# Side-chain swaps in a nanobody against a DUF3090 family protein

The target was a DUF3090 family protein from a Chloroflexota bacterium.

Target sequence: MTLDLGTARGVDARAIGKPGERTFQLRVVGATEEAAALWLEKQQLQALSLAFSQVLAQTGGEDTPATDLAFFPDPPDADVHVGRMAVGYDPADKTVVIQAYDLTSDEDGAPDILMRITSVDVAQLSTRLKEMIAGGRPTCPLCGVPLDSSGHTCIRSNGHSEQPVPRDRMEDDDSEAQR

Starting nanobody, numbered sequentially along the chain: QVQLQESGGGLVQAGGSLRLSCAASERISSFFQMGWFRQGPGKEREFAAAIGTIIGVTYYADSVKGRFTISRDNDKNTVYLQMNSLKPDDTAVYYCAASKEVFIDRDGIVPFGDYWGQGTQVTVSS

Co-folded model of the target and the binder:
Amino acid sequence: MTLDLGTARGVDARAIGKPGERTFQLRVVGATEEAAALWLEKQQLQALSLAFSQVLAQTGGEDTPATDLAFFPDPPDADVHVGRMAVGYDPADKTVVIQAYDLTSDEDGAPDILMRITSVDVAQLSTRLKEMIAGGRPTCPLCGVPLDSSGHTCIRSNGHSEQPVPRDRMEDDDSEAQR
Amino acid sequence: QVQLQESGGGLVQAGGSLRLSCAASERISSFFQMGWFRQGPGKEREFAAAIGTIIGVTYYADSVKGRFTISRDNDKNTVYLQMNSLKPDDTAVYYCAASKEVFIDRDGIVPFGDYWGQGTQVTVSS
């Protein structure tokens, strides 16, 4: 049975726990005030952040300062550990559409959660997701990779790709950036 | 209606190289992802490579890592697959695929295609 949250009235994300042991939560309050918490692995968080970045780029939007919900119920109406999700963009409504499946759910069936997130919330969530991925460290504005004290060589500075810069330059070292 | 057109397939000896092209009928930046799947004789279609059309993150099946390179040219609405060090097991029909959704499992992005080309034959002789 699908919990259809409609267009979210509020959404935020947070990391819980110590660095290296963090768990990640997307918190959503639906159009009729049902609340859902969606728990994500770091790789899922990274994938979602990339999807939001692509939506913002396609629509001429940019990251905006992150916001937090003033209130979120404990327990929420749904508490989902995400096994799989589908992320798309509806240009007519200017919303990101997310279908989420709990770890235990059959991925051939209906999603456990269906939600729409406005472009405004995508922009502020995108900031928070990048911060959570970085563990609070600043990120490279070109590729989103966390910056640390050891430095960062950005493959996108060679043009148009996120390919690592190899020490041996005889092969197609950063060939996607030159295309 | 989205159309994908592959080209560049053909016959090549083992150890050789080919470059596949996939031209899209609309701007490739309108997709979340484009990529290549392949289907060998008597086998199921399998993922080979994918690229995010704006951000440019690449993703490869283990069987082609280090030998295949996917790239894009947004100005030409085209995605390329450079295939090096080809093996007879690489013999397949190669399909270009694109998606306006991204699927995410516990390990991250799942390669998926909403739109498919007609395929181009690659034959690697021993």

All structures and outcomes below were computed predictions, and none was measured.

## F32L and I54R

Swapping in F32L and I54R loosened the binder's predicted hold on the target, so the starting design remained the parent sequence, the best design so far. In CDR1, F32 had rested against target A51 and V55, whereas leucine kept only the backbone hydrogen bond to target Q54. In CDR2, arginine retained the packing of I54 against target Q58 but not Q54. The binder shifted, bringing its V102 against target A51, which apparently did not repay the lost helix contacts.

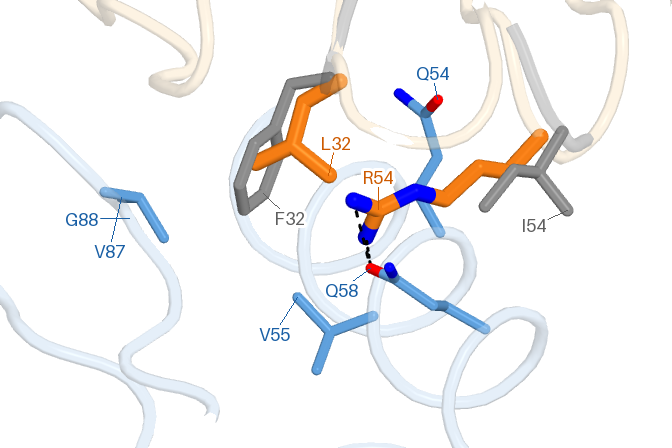
F32L and I54R near target Q54, V55 and Q58, with the old binder laid onto the new pose, old side chains gray, new ones orange and target residues blue. These views use one predicted model apiece and draw its polar contacts as dashes; the text follows the consensus of the predictions, so the two can differ.

## G108Y

G108Y was predicted to be strongly unfavorable for binding and was dropped. This CDR3 glycine had only grazed target Q43 and A47, and with tyrosine the binder could not be placed reliably. A rigid ring may have been too bulky for the space beside the helix.

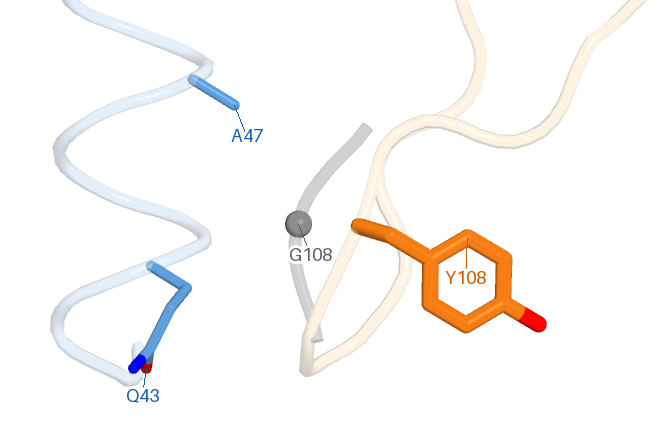
G108Y beside target Q43 and A47.

## F32Y, I54F and G108P

The mutant carrying F32Y, I54F and G108P fell far short of the parent sequence in predicted binding and had no dependable bound structure. The swaps added a hydroxyl near target A51 and V55, a ring near target Q54 and Q58, and a backbone constraint in CDR3. Any of these could have been responsible.

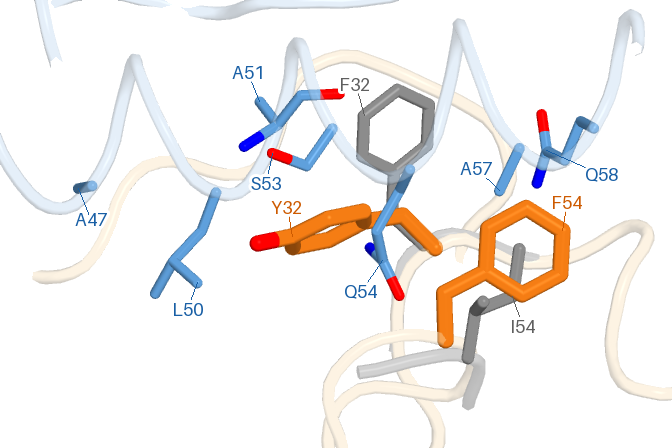
F32Y and I54F, laid onto the earlier design's pose, near target A51, Q54 and Q58.

## I54R, D105L and R106K

Predicted affinity was severely compromised by I54R, D105L and R106K. In the parent sequence, D105 made a backbone hydrogen bond to target Q44, while R106 formed a salt bridge with target E41, paired backbones with G83 and lay against L103. Lysine keeps the charge but lacks arginine's broad, flat end. That may have mattered, but the mutant gave no trustworthy pose and the swaps were not separated.

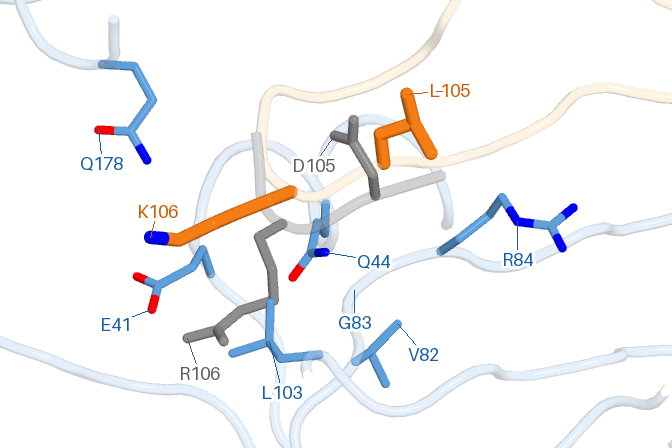
R106K and D105L near target E41, Q44, G83 and L103.

## I54R and I109L

Modelled binding was impaired by I54R with I109L, and neither was kept. Arginine gave up packing against target Q54, but lay along A57 and Q58 and hydrogen-bonded to the A57 backbone. In CDR3, leucine met target A47 as isoleucine had, and binder F32 gained packing against target Q54. These contacts did not readily explain the decline.

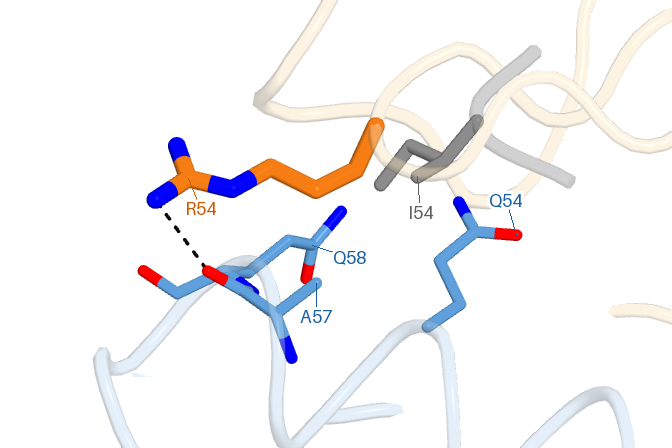
I54R beside target Q54, A57 and Q58.

## S29W, E101P and F103I

S29W, E101P and F103I left the predicted hold far looser, with no credible placement of the binder. S29 had made a backbone hydrogen bond to target Q58, and E101 and F103 had lain against target V87 and A86, respectively. Proline may have distorted the stretch of CDR3 that paired with this target strand, although it was not tested alone.

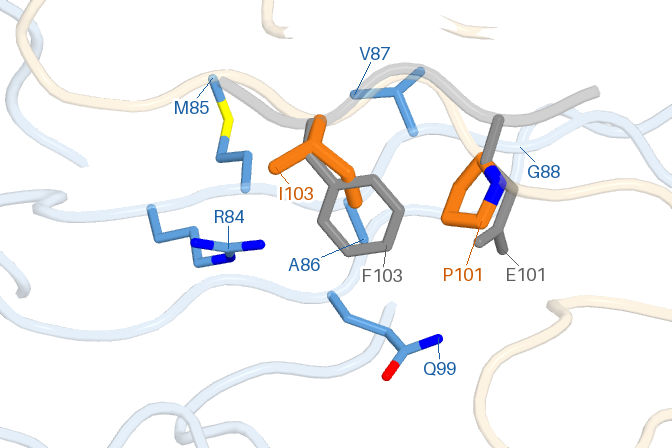
F103I and E101P along target R84 to G88.

## F32L, I54R and F112H

The combination of F32L, I54R and F112H was favorable for predicted binding and became the parent sequence. In a shifted pose, L32 only brushed target Q54, V55, V87 and G88, and R54 leaned on target Q58. F32L and I54R had fared worse as a pair, so F112H made the difference in this background. Neither residue at CDR3 position 112 touched the target consistently, which suggested an indirect effect, perhaps on the shape of the loop.

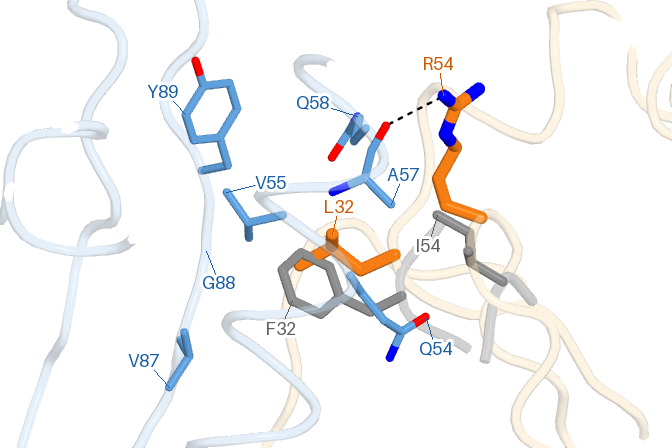
F32L and I54R near target Q54, V55, Q58 and V87.

## R54N and V102I

The mutant with R54N and V102I far outperformed the parent sequence in predicted binding, and both swaps were carried forward. The pose moved, and where arginine had reached only target Q58, asparagine settled against Q54, A57 and Q58, with a backbone hydrogen bond to Q54. In CDR3, I102 kept valine's packing against target A51 and its backbone pairing with V87. A short amide may suit the glutamine-rich helix, and isoleucine may fill more space by target A51, but their contributions were not separated.

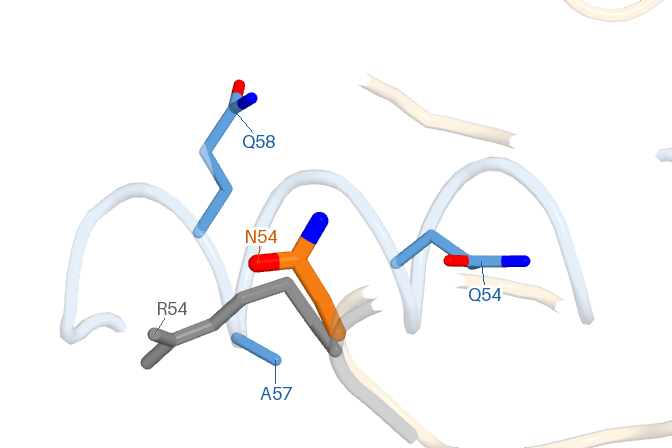
R54N beside target Q54, A57 and Q58, with the old binder laid onto the new pose.

## I104Y and R106T

I104Y with R106T badly compromised the expected affinity, and no reliable complex emerged. I104 had nestled among target Q44, A47, L48 and M85 while pairing with the M85 backbone, and R106 had engaged target G83 and L103. Tyrosine was plausibly too large for this groove between helix and strand, or threonine too short to replace arginine.

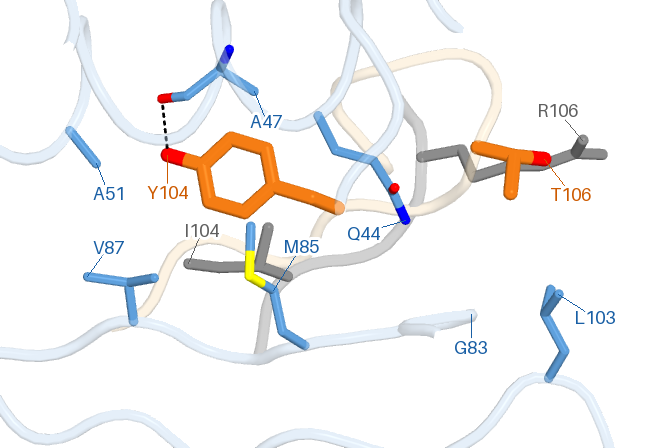
I104Y and R106T near target Q44, A47, G83, M85 and L103.

## S30N

Predicted binding was preserved under S30N, and the parent sequence stood. Despite a shift in pose, either residue at this CDR1 position made a backbone hydrogen bond to target Q58, an interaction that probably depended little on the binder's side chain.

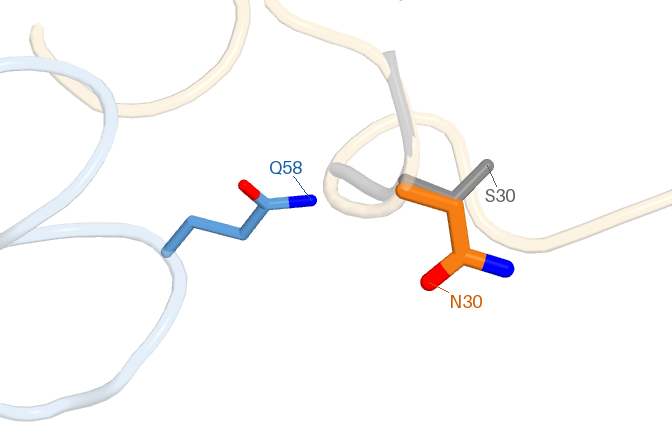
S30N beside target Q58.

## F103Q and D107P

F103Q and D107P left the modelled hold about as it was and were not adopted. Glutamine traded the ring's packing against target A86 for glancing contact with R84, M85 and A86, while position 107 stayed at the fringe near target Q43. As the binder moved, its F31 gained a backbone hydrogen bond to target Q58 and its E101 lost packing against target V87. The ring at binder position 103 thus appeared dispensable.

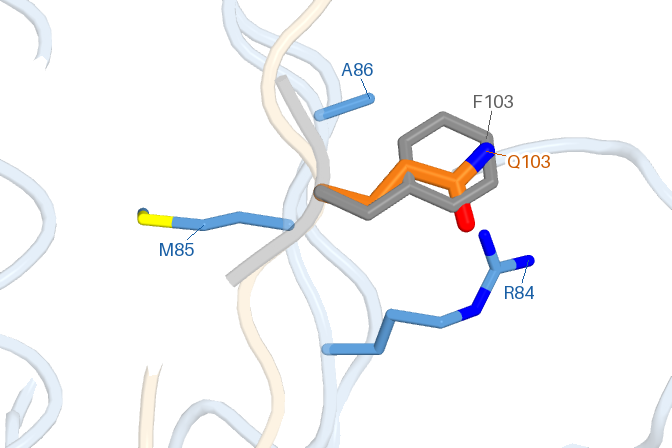
F103Q beside target R84, M85 and A86.

## S29H, V57Q and Y59M

Together, S29H, V57Q and Y59M had no clear effect on predicted binding and were set aside. In an altered pose, H29 kept the backbone hydrogen bond to target Q58. In CDR2, the longer Q57 pressed against target L50, which valine had only skimmed, while M59 lost tyrosine's contact with target M170. Gain and loss may have cancelled, or both may have been minor.

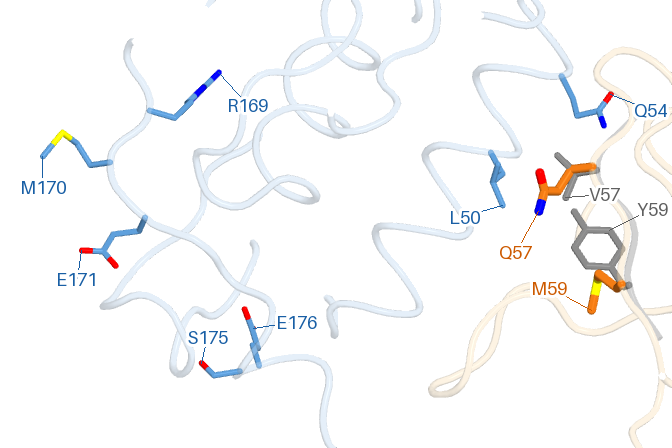
V57Q and Y59M near target L50, Q54 and M170.

## S30R

The S30R mutant roughly matched the parent sequence in computed binding and did not replace it. The pose changed, but the backbone hydrogen bond to target Q58 persisted, as it had with asparagine. Added length and charge seemed to offer nothing here.

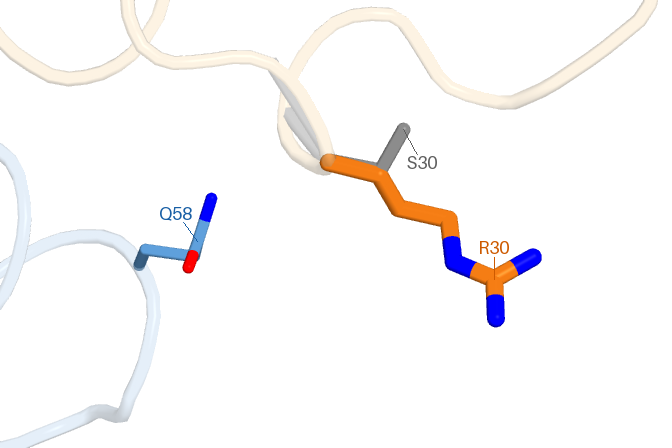
S30R beside target Q58, with the old binder laid onto the new pose.

## G52L

Predicted affinity improved with G52L, which joined the parent sequence. This CDR2 glycine had made faint contact with target Q54, and leucine itself only grazed L50 and Q54. The binder shifted, however: F31 gained a backbone hydrogen bond to target Q54, T53 also hydrogen-bonded to that residue, and V57 closed onto target L50. Binder S29 and S30 lost their bonds to target Q58. The added bulk seemed to act by reseating the loops around target Q54.

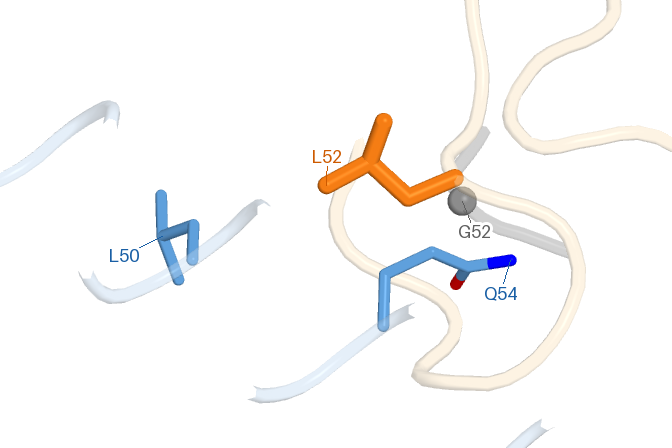
G52L near target L50 and Q54.

## S30N, F31Y and L32A

Modelled binding was preserved under S30N, F31Y and L32A, and none was retained. Position 30 stayed marginal beside target Q58. With the pose shifted, positions 31 and 32 lost their backbone hydrogen bonds to target Q54, and the small alanine lacked leucine's packing against target Q54 and V55. The contacts did not explain why this cost so little.

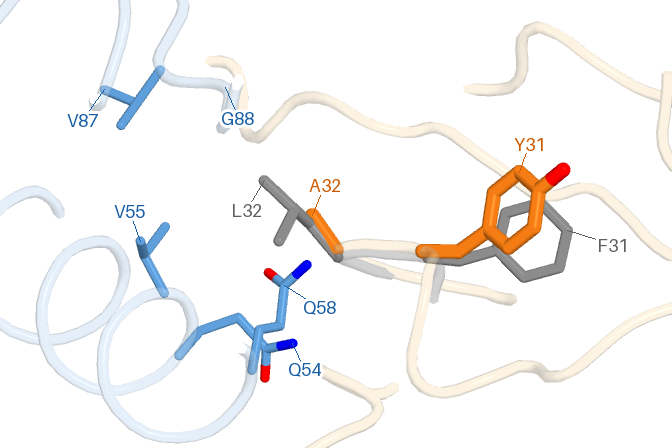
L32A and F31Y near target Q54, V55 and Q58.

## F103I and G108Q

F103I and G108Q left the expected hold essentially unchanged, so the parent sequence stayed. Isoleucine lay against target R84 as well as A86, and Q108 just reached target A47. Binder D105 gained a backbone hydrogen bond to target Q44, while R106 lost its salt bridge with target E41. Position 108 evidently did not require glycine in this background, perhaps because flexible glutamine could turn aside where tyrosine could not.

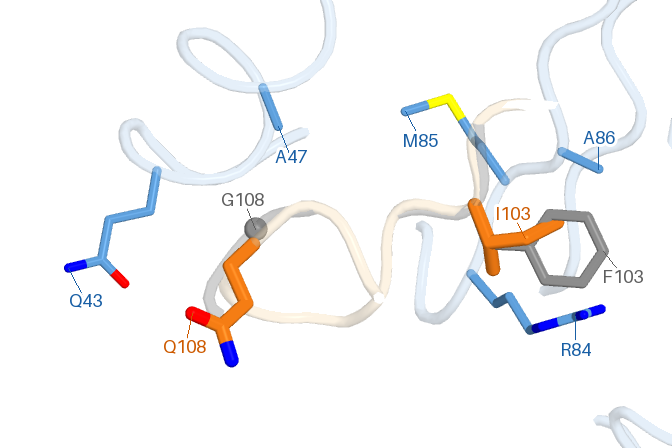
F103I and G108Q near target Q43, A47, R84 and A86.

## S29L, N54L and K100R

S29L, N54L and K100R were jointly unfavorable for predicted binding and were discarded. L54 kept asparagine's packing and backbone bond, but lost the additional hydrogen bond to target Q54, and binder F31 also lost its bond to that residue. L29 gained a backbone hydrogen bond to target Q58, and CDR3 position 100 stayed in light contact with target V87 to Y89. Removal of the amide was a likely cause, though not an isolated one.

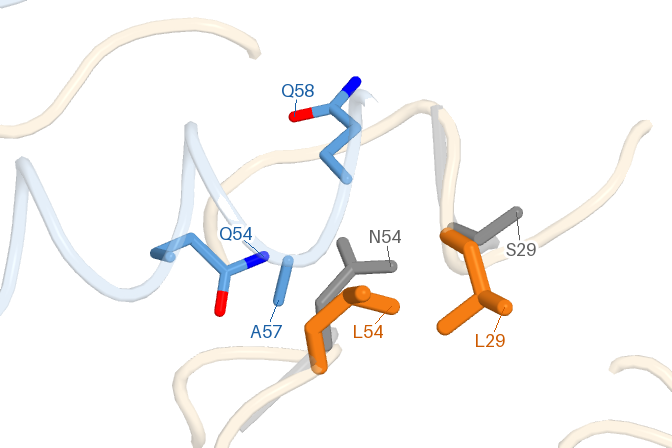
N54L and S29L near target Q54, A57 and Q58.

## G56S and D107E

The mutant with G56S and D107E was predicted to bind about as well as the parent sequence and was not taken forward. Position 56 in CDR2 had no lasting target contact with either residue, and either acid at 107 merely skimmed target Q43, consistent with mild changes at the periphery.

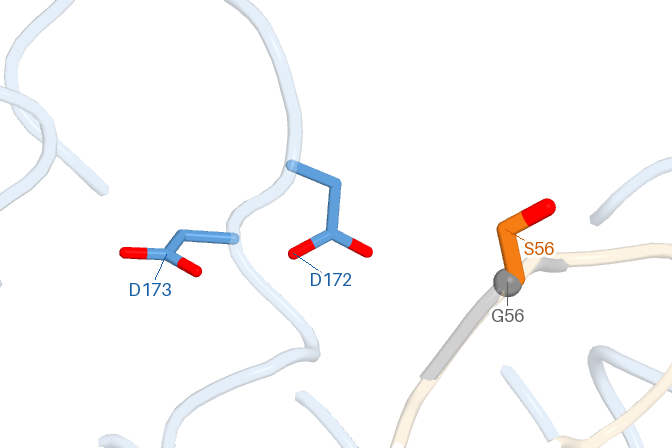
G56S with target D172 and D173.

## The best design and what the predictions favor

The best design carried F32L, G52L, I54N, V102I and F112H. It was predicted to bind far better than the starting nanobody, with a confidently modelled interface.

Final sequence: QVQLQESGGGLVQAGGSLRLSCAASERISSFLQMGWFRQGPGKEREFAAAILTNIGVTYYADSVKGRFTISRDNDKNTVYLQMNSLKPDDTAVYYCAASKEIFIDRDGIVPHGDYWGQGTQVTVSS

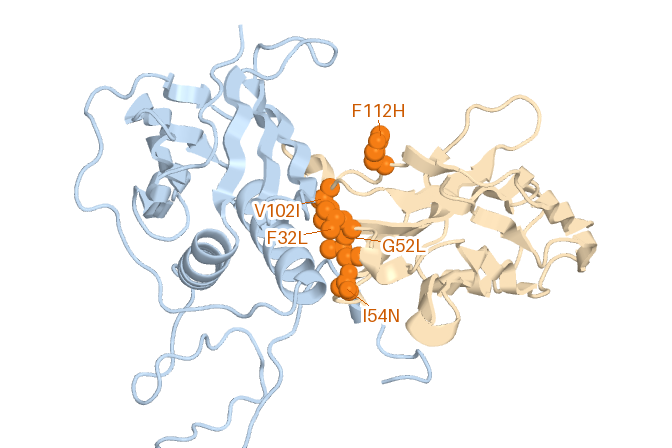
The whole final complex, with the target pale blue, the binder pale orange and side chains that differ from the start as orange spheres.

The predictions favor a CDR3 that pairs its backbone with the target strand, through binder positions 102, 104 and 106 opposite target V87, M85 and G83. Branched aliphatic side chains suit the neighboring helix: I102 against target A51, I104 among target Q44, A47, L48 and M85, and I109 against target A47 and L50. Arginine at 106 reaches target E41 and L103, although its salt bridge appeared expendable.

They also favor CDR1 and CDR2 gathered around target Q54, with leucine at binder position 52, small hydrogen-bonding side chains at 53 and 54, and aliphatic ones at 55 and 57. Histidine is preferred at 112 despite lacking steady contact, while binder positions 30, 56, 103 and 107 tolerated the changes seen in the neutral mutants.

The clearest swap to avoid is tyrosine at binder position 108. Proline at 101 or 108, tyrosine at 104, replacement of R106 and leucine in place of N54 are also suspect, though each was predicted to weaken binding only in company with other swaps.